Nanobody replacements at the surface of a HicA family toxin

The target is a type II toxin-antitoxin system HicA family toxin from Chloroflexota.

Target sequence: MPRRYRPREVIRVLESMGWLQVRQESSHVTLQLPDGRNPVTVSLSRREVPPGTLSRIIRQAGLTSREFHRQALEIL

Starting nanobody, numbered sequentially along the chain: QLQLVESGGGLVQAGGSMRLSCAASRNIYIFAVGWHRQAPGKQRELVAKIAYNFGSYADSVKGRFTISRDNTKNTVYLQMNSLKVEDTAVYYCAAEDFKESETYWGQGTQVTVSS

Folding the sequences together gives this model.
């Protein structure tokens, strides 16, 4: 079963997959691929990213849950 | 430890094509792998990078170069088409390990484009 992730862990996984942080407004960090594709926003405001929010981030990134969690297991 | 060995460099005429290979000593699926080049008297520059399944390119090579990988062979490729004299450089493969915050480099392979 998937562990819970801190917001910066989610950002780290996305960065390992090619996403770049392109701006931060208050507690919201926006990441996207170098050509501007697949933008996602990660909020730093909570200690852990809620499961529903994580699912939305994964989907917006164009990833499957399996892909994201497998990558997280390898780099965190 | 990760070892990277580049191959495929050499002499090619302008307008020609060449494919570089970066063979890794073990699985590099989770690594971001980039090709960098350094011409004499110039700073080393990132040319192309593949992270997971997403490739990106420097403006100077977009449309001419394609980065790809074959995970069954632990190898990353750089297909270079429509080569220009300005592409002449030593090309280096680099793999970034986000878990250990380490970067591994190959020894480099010379690409010379003649007019």
């Amino acid at each position: 079963m998937p562990r819970r992730y801190r917001p910066r862990e989610v950002i780290r996984v996305l960065e390992s997959m090619g996403w770049l942080q392109v701006r931060q407004e208050s507690s919201h960090v926006t990441l996207q691929l170098p050509d501007g594709r697949n933008p996602v926003t990660v909020s730093l405001s909570r200690r852990e990213v809620p499961p529903g929010t994580l699912s939305r981030i994964i989907r917006q990134a164009g990833l499957t849950s399996r892909e994201f969690h497998r990558q997280a297991l390898e780099i965190l | 430890q990760l070892q990277l060995v580049e191959s495929g460099g050499g002499l090619v005429q302008a307008g020609g094509s060449m494919r570089l290979s970066c063979a890794a000593s073990r699985n590099i699926y989770i690594f971001a792998v980039g090709w960098h080049r350094q011409a004499p008297g110039k700073q080393r520059e990132l040319v192309a990078k593949i992270a997971y399944n997403f490739g990106s390119y420097a403006d100077s090579v977009k449309g001419r170069f394609t980065i790809s990988r074959d995970n069954t062979k632990n190898t990353v490729y750089l297909q270079m088409n429509s080569l220009k004299v300005e592409d002449t450089a030593v090309y280096y493969c680099a793999a970034e390990d986000f878990k250990e915050s380490e970067t591994y480099w190959g020894q480099g392979t010379q690409v010379t484009v003649s007019s």

All structures and outcomes here are computed predictions, and none has been checked by experiment.

Round 1. Is the binder expected to keep, gain or lose binding with Ala51 to Arg, Gly55 to Phe and Ser56 to Lys in CDR2, plus Lys99 to Arg in CDR3?

Prediction: Likely to lose binding. Neither this variant nor the start can be placed reliably on the target, so contacts cannot explain the loss. The start remains the working design.

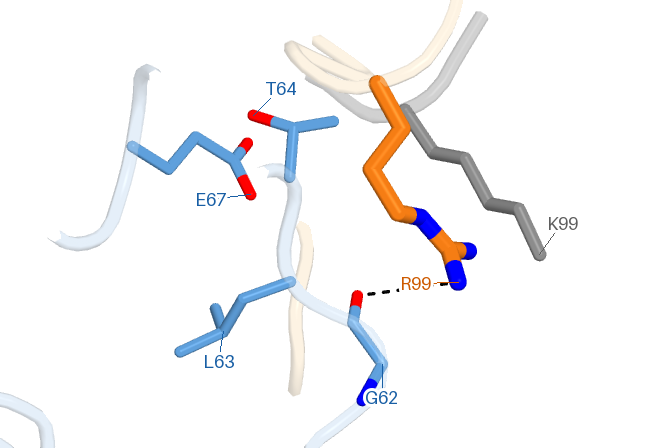
Lys99 to Arg, with the old binder laid onto the new pose: old side chain gray, new one orange, and target Gly62, Leu63, Thr64 and Glu67 blue. Only one of the repeated predictions is pictured each time, with dashes for its possible hydrogen bonds; the text counts only contacts that most of the models share.

Round 2. Does Ile30 to Gly, in CDR1, strengthen binding?

Prediction: No, modelled binding gets weaker. Glycine removes a branched side chain and frees the backbone, but with no dependable pose the cause stays open. Ile30 stays.

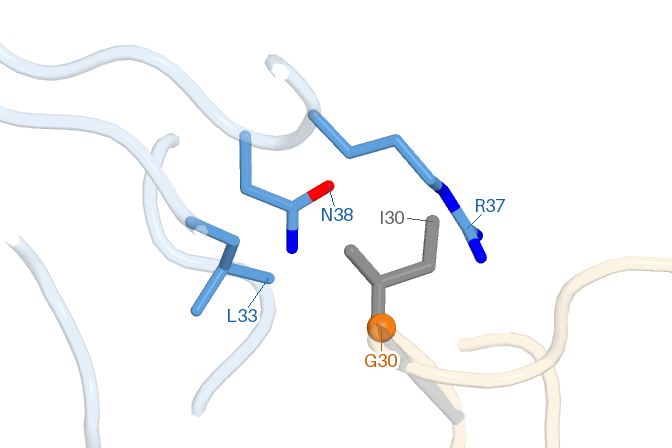
Ile30 to Gly, with the old binder laid onto the new pose, near target Leu33, Arg37 and Asn38.

Round 3. If Phe54 to Val were made in CDR2, would the binder lose grip?

Prediction: Yes, its grip is expected to loosen. Valine offers less hydrophobic surface, though the binding geometry is too uncertain to identify a lost contact. Phe54 is retained.

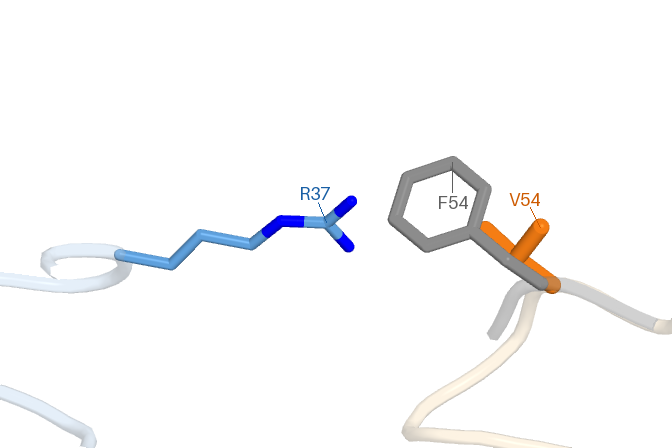
Phe54 to Val, with the old binder laid onto the new pose, near target Arg37.

Round 4. Is Tyr29 to Arg, in CDR1, expected to keep, gain or lose binding?

Prediction: Likely to gain binding. The binder now takes a credible pose, with Arg29 forming a salt bridge to target Glu74. Tyrosine cannot supply that charge pairing, which may help settle the loop against this helix. Arg29 enters the working design.

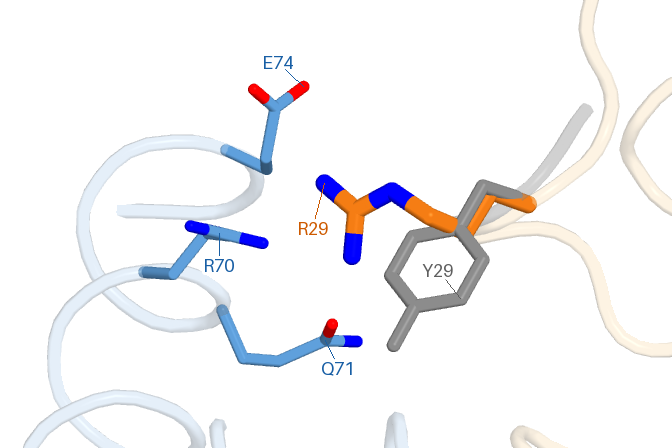
Tyr29 to Arg beside target Arg70, Gln71 and Glu74.

Round 5. With Arg29 in place, does Ile30 to Gly strengthen binding?

Prediction: No, computed binding weakens again. Ile30 rests against target Glu74, and with glycine the pose becomes uncertain. Lost packing or a floppier loop could be responsible. The replacement is dropped.

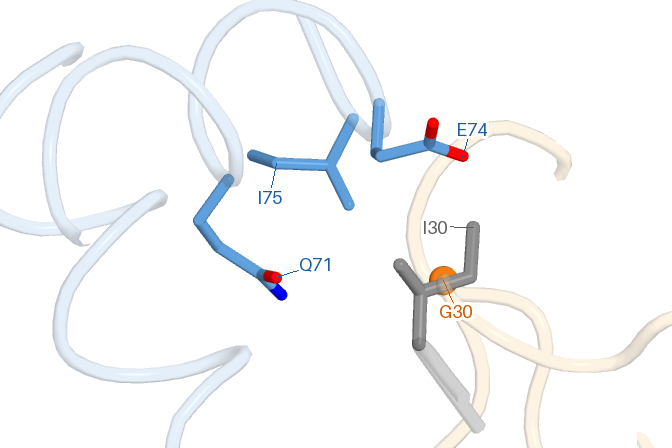
Ile30 to Gly beside target Gln71, Glu74 and Ile75.

Round 6. Would Ala51 to Ile, in CDR2, cost the binder grip?

Prediction: Yes, its modelled grip loosens. Ala51 only grazes target Ser16, Met17 and Gly18, and the isoleucine variant has no reliable placement. There may be too little room for a branched side chain at this helix end. Ala51 stays.

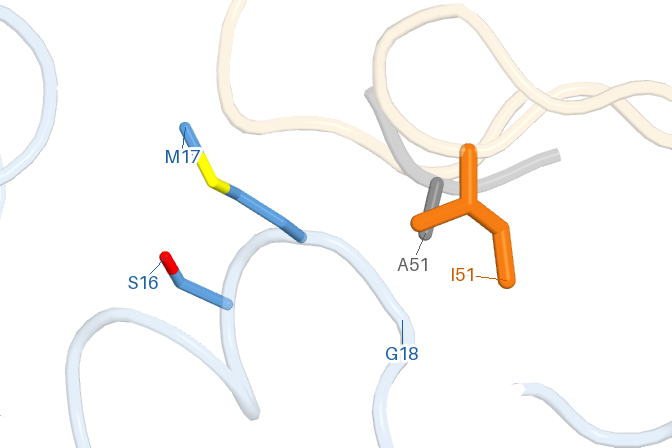
Ala51 to Ile beside target Ser16, Met17 and Gly18.

Round 7. Should Ile30 to Lys be expected to keep, gain or lose binding?

Prediction: Likely to lose a great deal of binding. Lysine might seem a natural partner for target Glu74, but the isoleucine's packing there gives way to an unsettled pose. A nearby opposite charge apparently does not ensure that a long side chain fits. The working design is unchanged.

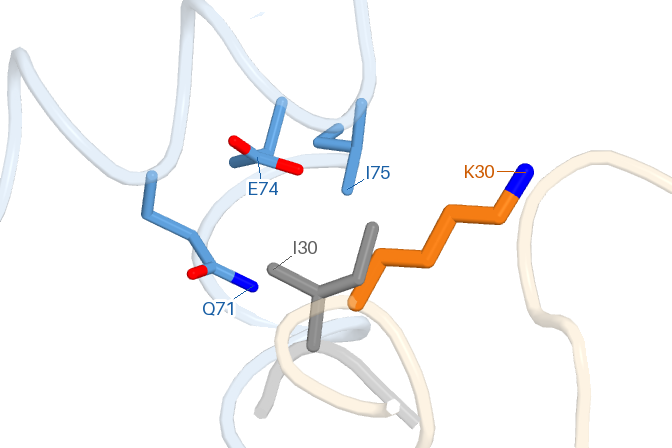
Ile30 to Lys beside target Gln71, Glu74 and Ile75.

Round 8. Does Gly55 to Thr, in CDR2, strengthen binding?

Prediction: Yes, predicted binding strengthens. Both residues merely brush target Arg37, so local contacts do not explain the gain. Elsewhere, binder Ser101 gains a hydrogen bond to target Arg12. Threonine may stiffen the loop and adjust how the binder sits. Thr55 is carried forward.

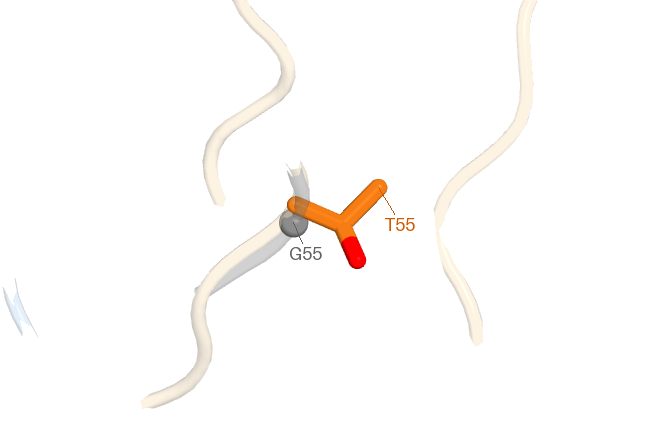
Gly55 to Thr, with no target residue close enough to draw.

Round 9. If Arg29 to Lys, Ile30 to Asn, Asn53 to Arg and Phe54 to Thr were made together, would the binder lose grip?

Prediction: No, its grip is expected to tighten. In CDR1, Lys29 loses the salt bridge to target Glu74 and stays near the like charge of target Arg70. Asn30 keeps the packing on Glu74 and adds a hydrogen bond, but gives up target Ile75.

In CDR2, Arg53 forms a salt bridge with target Glu67, where Asn53 had no lasting partner. Thr54 leaves target Trp19, Leu33 and Leu63 to lie against Gly18 and Pro34 and hydrogen bond to the Met17 backbone. Binder Ala51 and Tyr52 lose their packing on target Met17 and Glu67, respectively. The new polar bonds may outweigh these losses, but no single replacement can take the credit. All four join the working design.

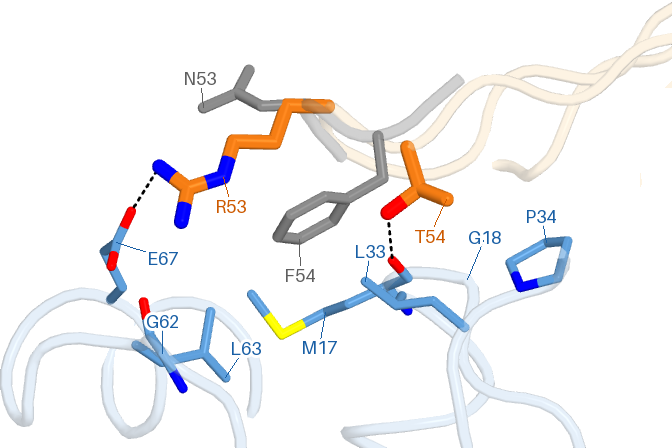
Phe54 to Thr and Asn53 to Arg among target Met17, Gly18, Pro34, Leu63 and Glu67.

Round 10. Is Phe98 to His, in CDR3, expected to keep, gain or lose binding?

Prediction: Likely to lose binding heavily. Phe98 lies against target Glu15 and Ser16 while its backbone hydrogen bonds to target Arg12. With histidine, no trustworthy pose emerges, perhaps because the smaller, more polar ring covers this helix poorly. Phe98 stays.

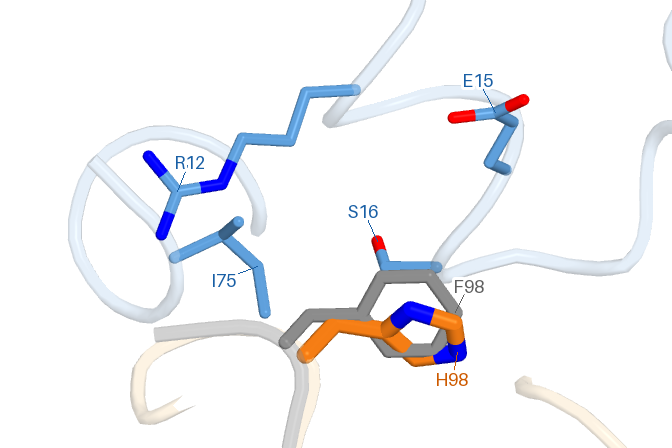
Phe98 to His beside target Arg12, Glu15, Ser16 and Ile75.

Round 11. Does combining Tyr52 to Val, Arg53 to Asn, Thr54 to Asn and Phe98 to Tyr strengthen binding?

Prediction: No, modelled binding gets far weaker, and the binder cannot be placed with confidence. In the working design, Tyr52 touches target Met17 and hydrogen bonds to target Glu67, the salt bridge partner of Arg53. Both links to Glu67 are thus removed, while the residues facing target Pro34 and Ser16 also change, so the blame cannot be divided. None is kept.

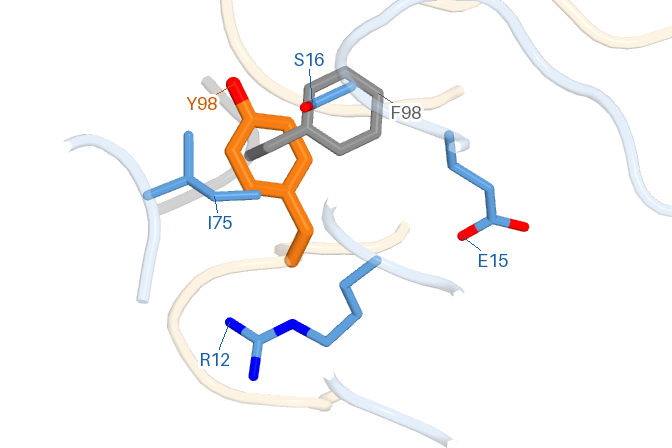
Phe98 to Tyr beside target Arg12, Glu15, Ser16 and Ile75.

Round 12. Would Thr54 to Phe loosen the binder's grip?

Prediction: No, its computed grip tightens. Threonine's hydrogen bond to the target Met17 backbone and its contacts with Gly18 and Pro34 are exchanged for packing against target Trp19, Leu33 and Leu63. This hydrophobic patch probably suits a large aromatic ring. Binder Ala51 and Tyr52 regain their lost packing, and the Thr55 backbone gains a hydrogen bond to target Arg37. Round 9 therefore seems to improve despite its threonine. Phe54 returns to the working design.

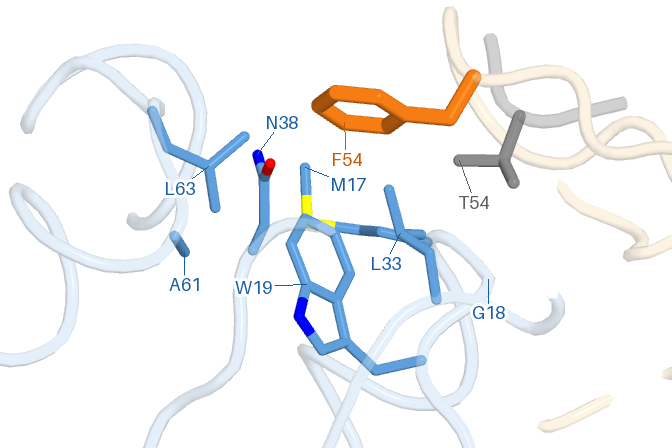
Thr54 to Phe among target Met17, Gly18, Trp19, Leu33 and Leu63.

Round 13. Is a CDR3 variant with Asp97 to Ser, Phe98 to Tyr, Lys99 to Arg and Ser101 to Arg expected to keep, gain or lose binding?

Prediction: Likely to lose binding. Position 97 has no persistent contact either way, and Tyr98 preserves the phenylalanine's contacts. Arg99 still leans on target Ile75 and adds a hydrogen bond to the target Glu74 backbone. Arg101, however, presses a positive charge against target Arg12, where serine made a hydrogen bond. Repulsion is a plausible cause, though it is not tested alone. The set is dropped.

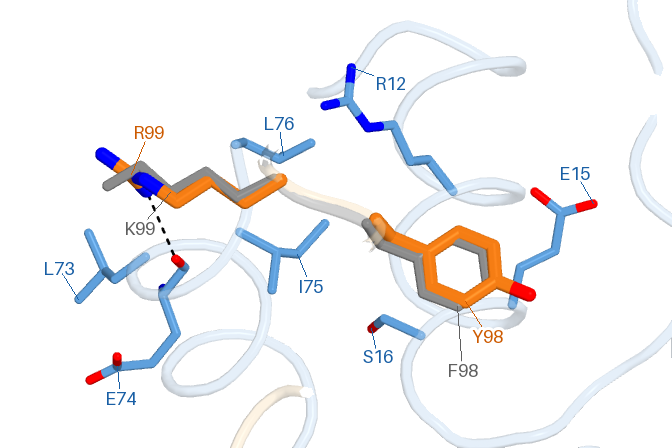
Phe98 to Tyr and Lys99 to Arg near target Arg12, Glu15, Ser16, Glu74 and Ile75.

Round 14. Does Tyr52 to Ala, in CDR2, strengthen binding?

Prediction: No, predicted binding gets much weaker. Alanine still touches target Met17 but loses both the packing and the hydrogen bond with target Glu67. Tyrosine's value probably lies in spanning the two helices with its ring and hydroxyl. Tyr52 stays.

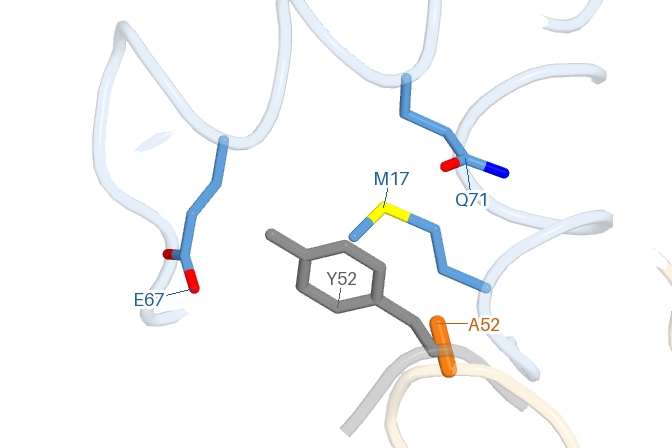
Tyr52 to Ala beside target Met17, Glu67 and Gln71.

Round 15. If Tyr52 to Ile were made, would the binder lose grip?

Prediction: Yes, its modelled grip loosens sharply. Isoleucine also keeps target Met17 and loses Glu67, and the pose shifts. Binder Arg53 now meets target Met17 and Trp19, with a hydrogen bond between its backbone and that of Met17. Meanwhile, binder Ala51 loses target Met17, and Phe54 loses target Trp19 and Leu63. Hydrophobic bulk alone seems unable to replace Tyr52, which is retained.

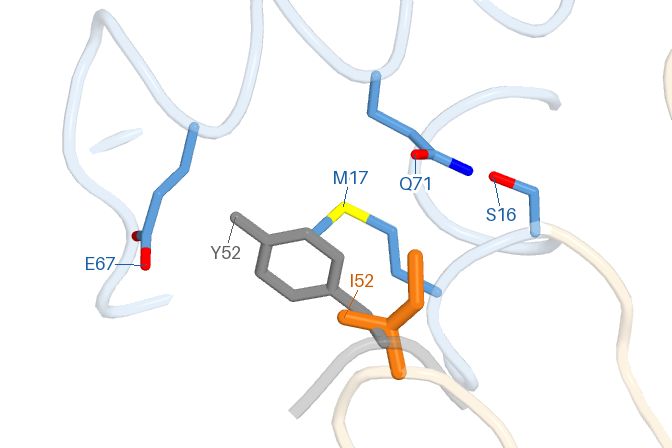
Tyr52 to Ile beside target Ser16, Met17, Glu67 and Gln71.

Round 16. Is the binder expected to keep, gain or lose binding with Asn30 to Gly, Phe98 to Tyr, Lys99 to Arg and Ser101 to Arg?

Prediction: Likely to lose binding by a wide margin. Gly30 gives up asparagine's hydrogen bond and packing with target Glu74, and Arg101 again trades a hydrogen bond to target Arg12 for a like charge nearby. Tyr98 keeps the old contacts, while Arg99 stays on target Ile75, bonds to the Glu74 backbone and bonds through its own backbone to Arg12. The changes at 30 and 101 plausibly outweigh those additions, though neither is isolated here. None is carried forward.

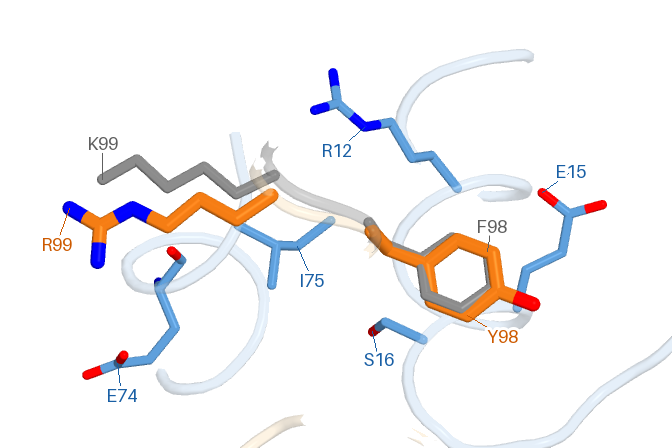
Phe98 to Tyr and Lys99 to Arg beside target Arg12, Glu15, Ser16, Glu74 and Ile75.

Round 17. Does Phe98 to Ser strengthen binding?

Prediction: No, computed binding gets far weaker. Serine keeps contact with target Ser16 but loses Glu15 and the backbone hydrogen bond to target Arg12. Binder Ser101 also loses its bond to Arg12, suggesting that the ring holds this stretch of CDR3 in place. Phe98 stays.

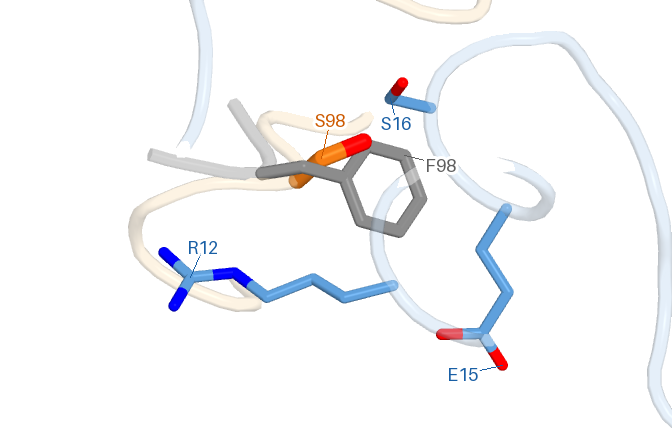
Phe98 to Ser beside target Arg12, Glu15 and Ser16.

The best design overall is the working design from round 12, which differs from the start by Tyr29 to Lys, Ile30 to Asn, Asn53 to Arg and Gly55 to Thr. It is predicted to bind far better than the start, with a confidently modelled interface.

Its sequence: QLQLVESGGGLVQAGGSMRLSCAASRNIKNFAVGWHRQAPGKQRELVAKIAYRFTSYADSVKGRFTISRDNTKNTVYLQMNSLKVEDTAVYYCAAEDFKESETYWGQGTQVTVSS

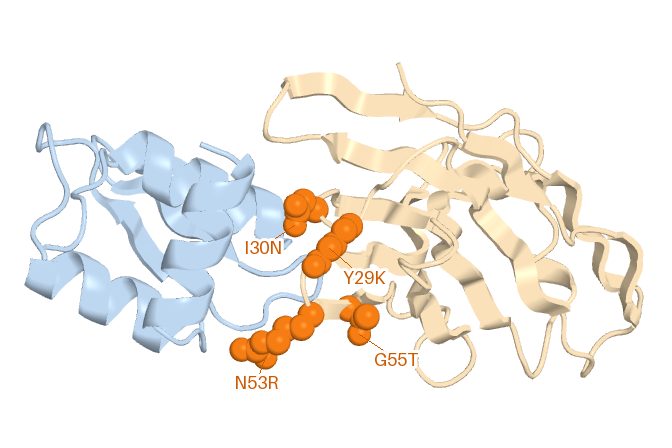
The whole final complex, with the target pale blue, the binder pale orange and side chains that differ from the start as orange spheres.

Against this target, the predictions favor three aromatic anchors on the binder: Tyr52 spanning target Met17 and Glu67, Phe54 on the hydrophobic patch of target Trp19, Leu33 and Leu63, and Phe98 against target Glu15 and Ser16, its backbone bonded to Arg12.

Around these, they favor matched polar partners. Binder Asn30 bonds to target Glu74, and Arg53 to target Glu67 and the Gly62 backbone, although these two arrive in the same set and their separate worth is unknown. Small, neutral Ser101 bonds to target Arg12, and Thr55, preferred over glycine, bonds through its backbone to target Arg37. Binder Ala51, Ser56 and Lys99 complete the packing on target Met17, Pro34 and Ile75, respectively.

The predictions argue against shrinking any aromatic anchor, enlarging Ala51, or putting glycine or lysine at binder position 30. More tentatively, they also disfavor a positive charge at binder position 101, next to target Arg12.